# Side-chain swaps in a minibinder against profilin

The target is profilin from Chaetomium.

Target sequence: MSWQAYVDTSLVATGHVQKACIASIAGDGIWANSPGFAISPDELKTISQIIKELGADSTPMLDHARAEGIYVAGVRYVVAGGAEQGIYARKGKEGVYIAKSNQAIIITWHDENTFAGNASSVTVNLVKYLTGVGY

Starting binder sequence: QSLFDRLMAGTSEIVAKYSGEELRKEYRKFLLAFTAEGKREVAAAKARLAASGGPSKAAVEFVEAEQLLVEEVSENPEKEVPNVVAMKAQ

Backbone model:
């Protein structure tokens, strides 16, 4: 299955998220993304630094994100959760979930008509699958 | 611990422990308790912000995000139970 098929079929086709991106864990390459979900190189590097701090003793990048927000595809989101599974951030009723596997970062966006819990669960499910097959 | 993190942790625990009709019952029960507790915690957090002498932008935004989450769960608990059951059946 191609990386774009994971975005299109395993994430967006569920109806729980409307846009998604899969990128390298180092934050230096986008492997697949939804049309119009244009995450910049600077945003991706910052996201990589933040997500790698999950579970760490020192979390300066995550602390900064909690104070200032996270930018995804040019939009600022307020951090509303951050545990070992991933980071959830909101703008009004919209939200983004950011999770990591061993080799990838998965970023999903949900609209105002979609429940944050379902969007986050479908993202975590793909992360768990990719981790289990070596990614 | 944020309300979002508690929602996700509780969801994960219930999905791991129950299946079928028991999952429906237990998740519905969890969401109702989450909503009641969440409403109280948001109200208390808002009271603390009002009593503070100039809360930070981040503190206000966080409480607003938690309020929205509680509202979303409160508005649609019956819709969320079928989605969780369907995801477990995959």
């Amino acid at each position: 299955m191609s990386w774009q098929a994971y975005v299109d079929t395993s994430l967006v086709a569920t109806g729980h998220v409307q846009k998604a991106c899969i990128a390298s864990i180092a934050g230096d390459g986008i492997w697949a993304n939804s049309p119009g979900f244009a995450i910049s190189p600077d945003e991706l590097k910052t996201i990589s630094q933040i997500i790698k701090e999950l579970g760490a003793d020192s979390t300066p990048m995550l602390d900064h994100a909690r104070a200032e927000g996270i930018y995804v595809a040019g939009v600022r989101y307020v951090v509303a959760g951050g545990a070992e599974q991933g980071i959830y951030a909101r703008k009004g009723k919209e939200g983004v979930y950011i999770a990591k596997s061993n080799q990838a970062i998965i970023i999903t966006w949900h609209d105002e008509n979609t429940f944050a819990g379902n969007a986050s669960s479908v993202t975590v499910n793909l992360v768990k699958y990719l981790t289990g097959v070596g990614y | 611990q944020s309300l979002f993190d508690r929602l996700m942790a509780g969801t994960s625990e219930i999905v791991a422990k129950y299946s079928g009709e028991e999952l429906r019952k237990e998740y519905r029960k969890f969401l109702l308790a989450f909503t009641a507790e969440g409403k109280r915690e948001v109200a208390a957090a808002k009271a603390r912000l009002a009593a503070s002498g100039g809360p930070s932008k981040a503190a206000v935004e966080f409480v607003e995000a938690e309020q929205l989450l509680v509202e979303e769960v409160s508005e649609n608990p019956e819709k969320e139970v079928p989605n969780v059951v369907a995801m477990k059946a995959q």

All structures and binding effects here are computed, not measured.

## Design 1: F4L/E72R

After F4L/E72R, does predicted binding go down from that of the starting binder?

Result: Yes, it goes down sharply. In binder helix 1, F4 lies against target G81, Y88, Y97, A116 and S120, whereas leucine reaches only Y88 and A116. In helix 3, E72 forms a salt bridge with target R90. Arginine bonds to the backbone of target E112 but puts a positive charge beside R90, probably causing repulsion. Either swap could contribute, and the starting binder remains the current lead.

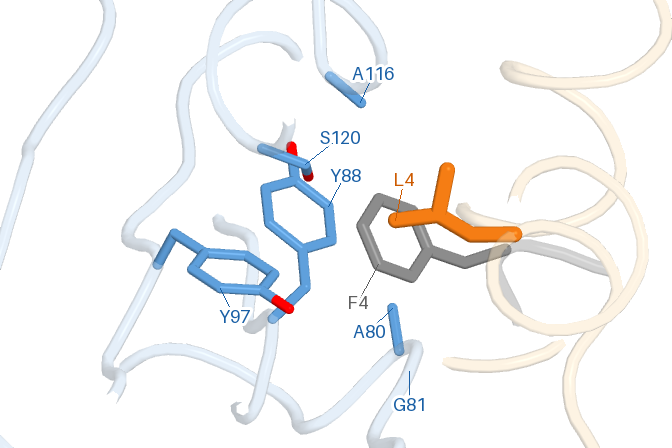
F4L near target G81, Y88, Y97, A116 and S120, with the old side chain gray, the new one orange and target residues blue. In every panel, a dashed line is a polar contact in that particular model; the text follows the consensus of the predictions, so the two can differ.

## Design 2: K57H/L69M

Is K57H/L69M expected to make a weaker binder?

Result: Yes, weaker in the prediction. Both swaps lie in helix 3. Histidine removes the like-charge pairing of binder K57 with target R76 but hardly reaches that residue. Binder L69 grazes target R90, F115 and A116, and methionine grazes only R90. These faint contacts do not explain the loss.

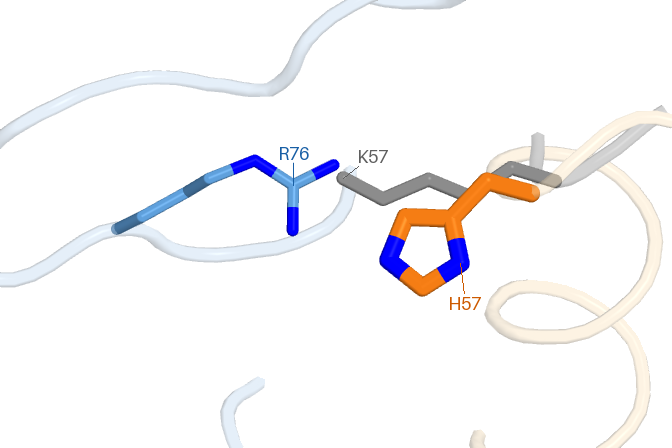
K57H beside target R76.

## Design 3: F4L/L7A

Tighter or looser predicted binding after F4L/L7A?

Result: Much looser. Binder L4 again gives up target G81, Y97 and S120. Further along helix 1, L7 rests on target F115, which alanine scarcely reaches. Shrinking both side chains may leave this face underpacked, even though binder M8 picks up target Y97 and V124.

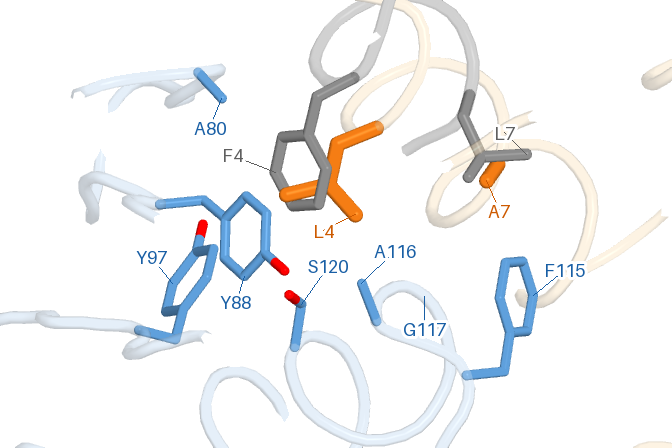
F4L/L7A with target Y88, Y97, F115, A116 and S120.

## Design 4: F4L/A65G

Does F4L/A65G compromise modelled binding?

Result: Yes, it is compromised. Binder L4 keeps only target Y88, and glycine loses most of the contact binder A65 makes with target R90. Glycine can also destabilize a helix, though the effects of the swaps cannot be separated here.

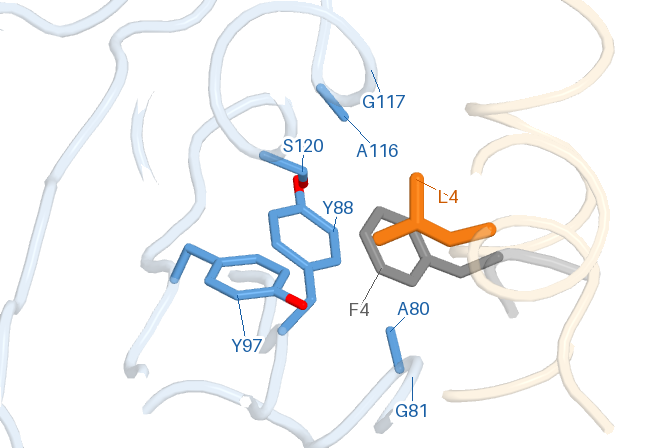
F4L among target G81, Y88, Y97, A116 and S120.

## Design 5: K57R/E72L

Up, down or flat: where does K57R/E72L take predicted binding?

Result: Far down. Binder position 57 stays positive beside target R76. Leucine at 72 meets target K93 but gives up the R90 salt bridge and the F115 contact. That is the larger chemical change, so it seems the likelier cause.

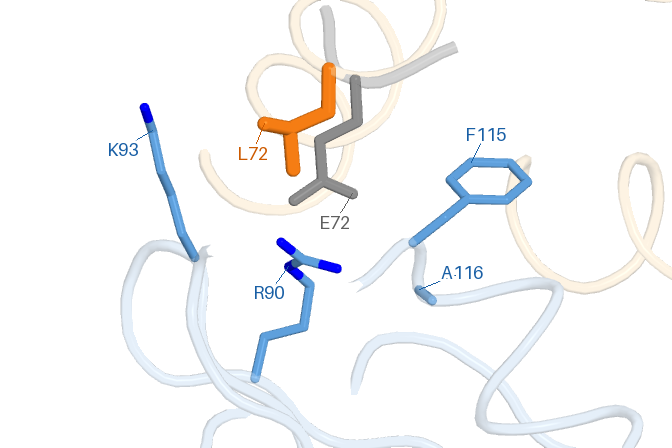
E72L with target R90, K93, F115 and A116.

## Design 6: S2T/F62E

After S2T/F62E, does computed binding fall?

Result: Yes, it falls. Threonine at binder loop position 2 keeps the hydrogen bond to the backbone of target A80. In helix 3, F62 covers that same alanine, while glutamate finds no stable contact, and the binder shifts on the target. A charged group probably suits this small nonpolar patch poorly.

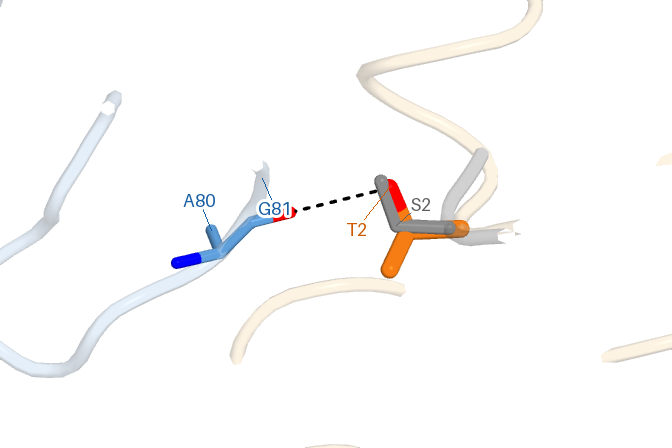
S2T beside target A80 and G81.

## Design 7: E61M/E72N

Would E61M/E72N be predicted to weaken the binder?

Result: Yes, greatly. Binder M61 stays against target V78 but cannot form glutamate's salt bridge with R76. Binder N72 trades the bridge to target R90 for hydrogen bonds to the T114 and A116 backbone. Neither these bonds nor a new bridge from binder E75 to target K93 appears to make up for the lost arginine pairings.

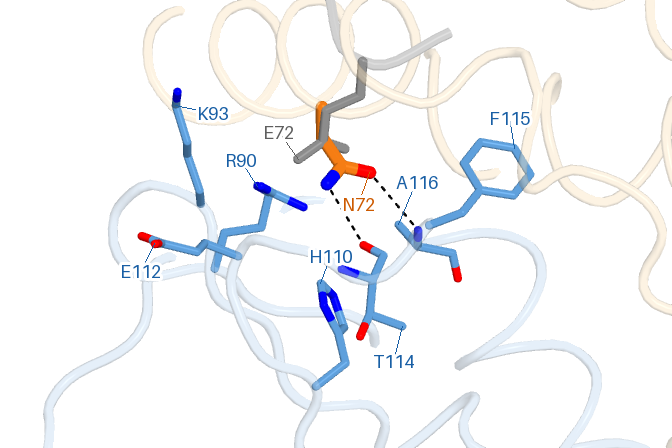
E72N with target R90, K93, T114, F115 and A116.

## Design 8: E61Q/E72R

Tighter or looser modelled binding after E61Q/E72R?

Result: Much looser. The swaps remove the acids that pair with target R76 and R90, plausibly spoiling the charge match. The binder cannot be placed reliably on the target, so its new contacts are unknown.

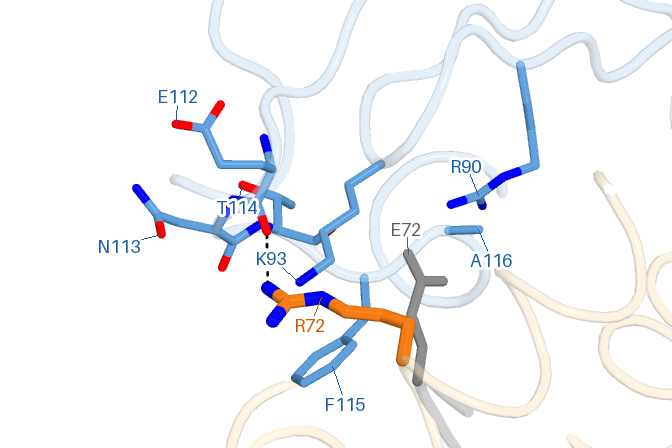
E72R with target R90, E112 and F115.

## Design 9: S2T

Does S2T alone compromise predicted binding?

Result: No, it is essentially intact. Threonine keeps serine's bond to the target A80 backbone and adds contact with A80 and G81, while binder F4 loses target A116. The swap is not carried forward, but its neutrality points to F62E as the problem in design 6.

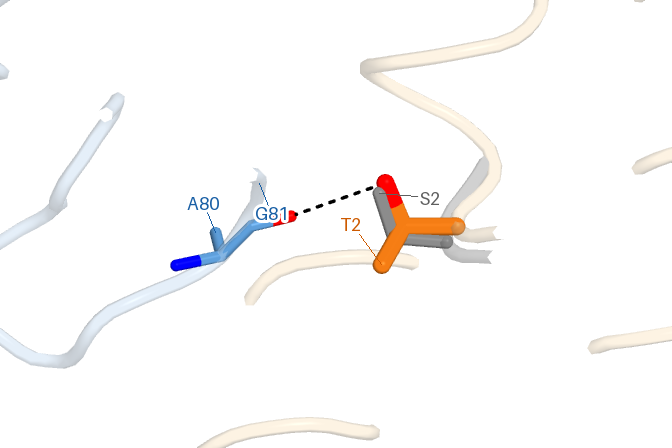
S2T with target A80 and G81.

## Design 10: D5A/A65N

Up, down or flat: how does computed binding respond to D5A/A65N?

Result: Down, by a lot. In helix 1, D5 touches target G81 and hydrogen-bonds to the G82 backbone; alanine does neither. Nearby, binder S2 loses its bond to target A80, and binder F4 loses target G81. Since asparagine at 65 still meets target R90, a loosened start of helix 1 is the more visible explanation, though neither swap is isolated.

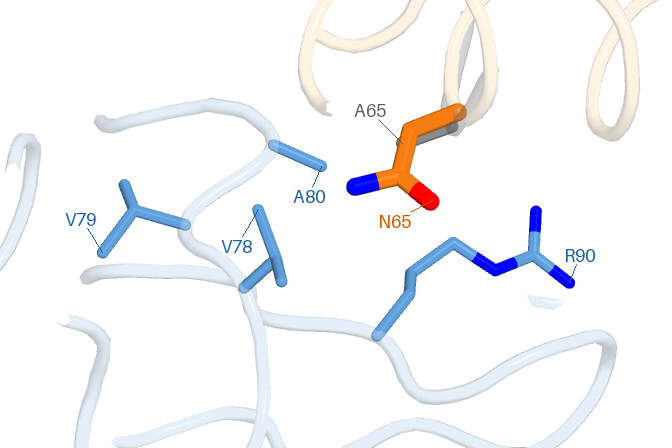
A65N near target V78, V79, A80 and R90.

## Design 11: E80Q

After E80Q, does predicted binding go down?

Result: No, it goes up instead. Binder loop residue E80 lies on target F115 and hydrogen-bonds to N118, while glutamine only brushes them. Other binder residues gain: the K79 backbone bonds to target N118, E72 bonds to the target A116 backbone, and D5 settles against target G82. Removing the charge may let the loop seat better. The E80Q variant becomes the current lead.

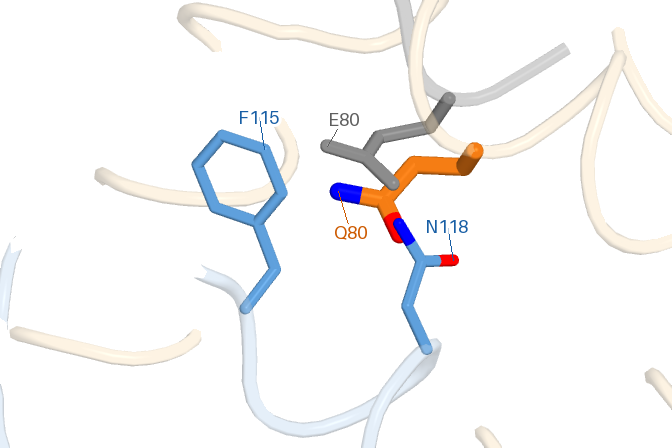
E80Q beside target F115 and N118.

## Design 12: E72K/K79F

Is E72K/K79F expected to bind more weakly than the current lead?

Result: Yes, far more weakly. Binder K72 reaches the target E112 backbone but loses the R90 salt bridge and the A116 bond. In the binder loop, F79 keeps contact with target F115 but loses the backbone bond to N118. Charge reversal near R90 is again a likely contributor.

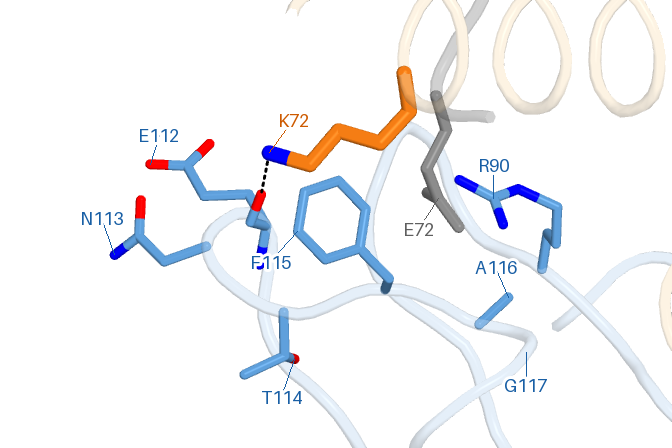
E72K with target R90, E112, F115 and A116.

## Design 13: L69F

Tighter or looser computed binding after L69F?

Result: Looser. In helix 3, L69 only skims target R90 and A116, and phenylalanine presses against both. Meanwhile binder F4, D5 and M8 lose packing with target G81, G82 and S120, respectively. The bulkier ring may gain local contact by nudging helix 1 out of place.

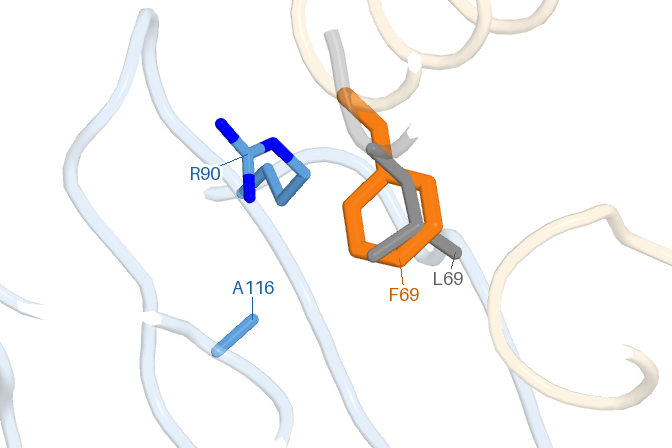
L69F beside target R90 and A116.

## Design 14: L7Q/S12K

Does L7Q/S12K compromise modelled binding?

Result: No, it stays about the same. Binder position 7 grazes target G117 with either side chain, and position 12 exchanges a faint contact with target K128 for one with Q85. These helix 1 sites seem peripheral enough in the current lead to accept polar swaps. Neither is kept.

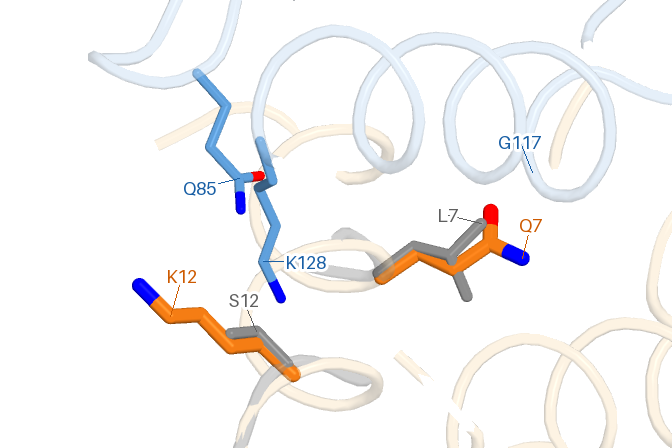
L7Q/S12K with target Q85, G117 and K128.

## Design 15: F4H/K79Q

Up, down or flat: what does F4H/K79Q do to predicted binding?

Result: Up. Binder H4 holds target Y88 and A116 and gives up G81 and Y97, much as leucine does, but it also hydrogen-bonds to target S120. A ring with polar nitrogens may suit this partly aromatic, partly polar site. Binder Q79 preserves the contact with target F115 and the backbone bond to N118 while shedding a charge. Either swap could supply the gain, and both join E80Q in the current lead.

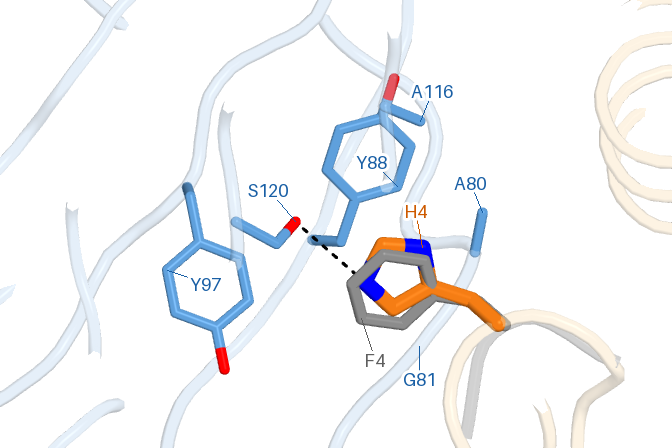
F4H among target G81, Y88, Y97, A116 and S120.

## Design 16: S2T/L68D

After S2T/L68D, does modelled binding drop?

Result: Yes, it drops. Binder T2 keeps its bond to target A80. In helix 3, aspartate touches target G92 as leucine does, but binder A65 loses target R90, which binder L69 now contacts. A carboxylate against glycine may pay a cost for shedding water without gaining a charged partner.

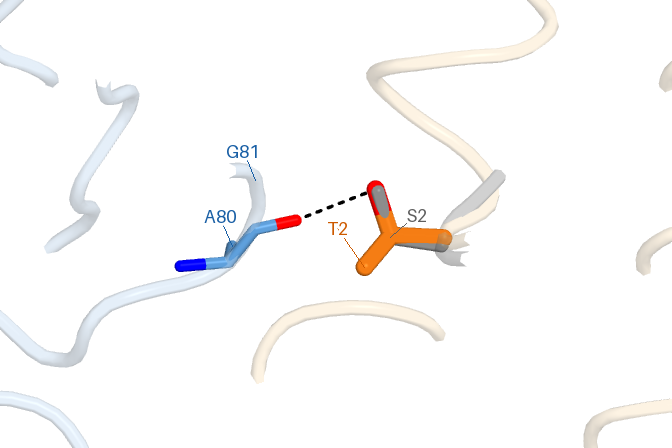
S2T near target A80 and G81.

## Design 17: S2T

Would S2T alone be predicted to weaken the current lead?

Result: No, the two are roughly equivalent. Threonine again adds contact with target A80 and G81. Binder H4 trades target A116 for Y97, and binder D5 loses target G81. The same shifts occur in design 16, which implicates L68D in that loss. S2 stays.

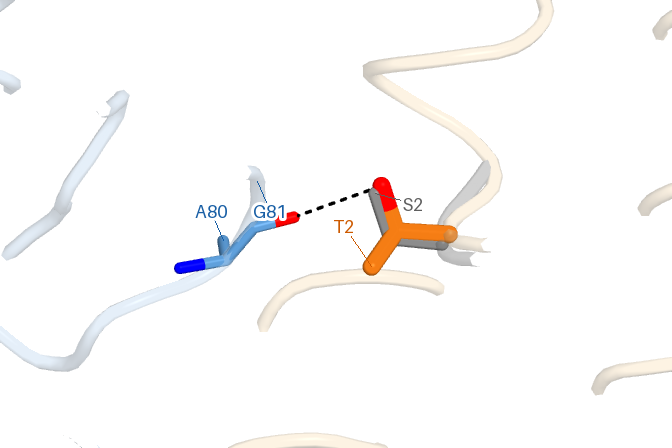
S2T alongside target A80 and G81.

## Design 18: D5S/A89I

Tighter or looser predicted binding after D5S/A89I?

Result: Neither, really. Unlike alanine, serine at binder position 5 preserves the hydrogen bond to the target G82 backbone. Binder H4 now bonds there too, while binder S2 loses its bond to target A80. In the binder's tail, I89 replaces a backbone hydrogen bond to target Y129 with packing. The exchanges appear to balance, and neither swap is kept.

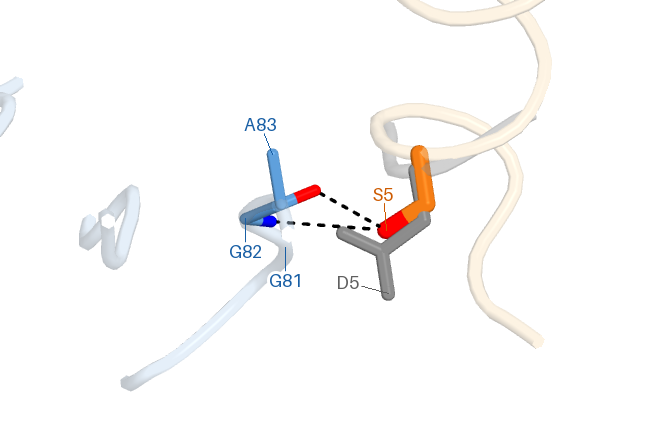
D5S with target G81, G82 and A83.

## The final design and what this target wants

The best design is design 15, which carries F4H/K79Q/E80Q and is predicted, with a confidently modelled interface, to bind far better than the start.

Final binder sequence: QSLHDRLMAGTSEIVAKYSGEELRKEYRKFLLAFTAEGKREVAAAKARLAASGGPSKAAVEFVEAEQLLVEEVSENPEQQVPNVVAMKAQ

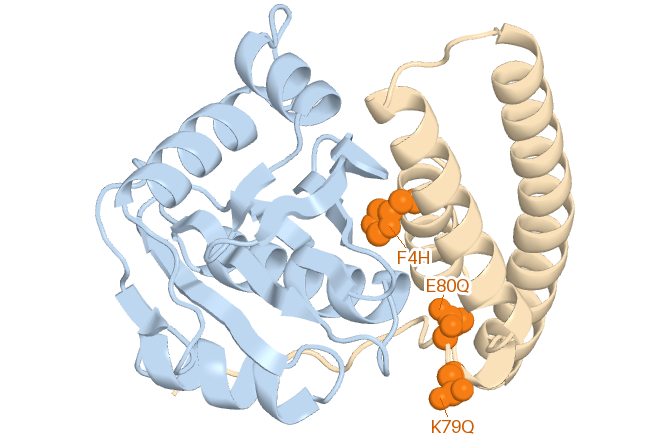
The final complex, with the target pale blue, the binder pale orange and the F4H/K79Q/E80Q side chains as orange spheres.

The predictions favor acids on binder helix 3 facing the target's arginines: E72 for R90 and, on thinner evidence, E61 for R76. Every design that replaces E72 fares far worse, although each includes a second swap. The same helix does better with nonpolar F62 against target A80 and L68 against target G92 than with acids there, and better with leucine than with bulky phenylalanine at 69.

On helix 1, they favor a ring at position 4 against target Y88, with histidine also bonding to target S120. All designs with leucine there lose ground. Position 5 appears to need a hydrogen-bonding side chain, such as aspartate or serine, for the target G82 backbone.

In the binder loop near target F115 and N118, they favor neutral glutamine over glutamate at 80 and accept glutamine at 79, with the backbone bond to N118 preserved. Added contact alone is a poor guide: S2T and L69F each gain some locally and lose some elsewhere, and neither improves predicted binding.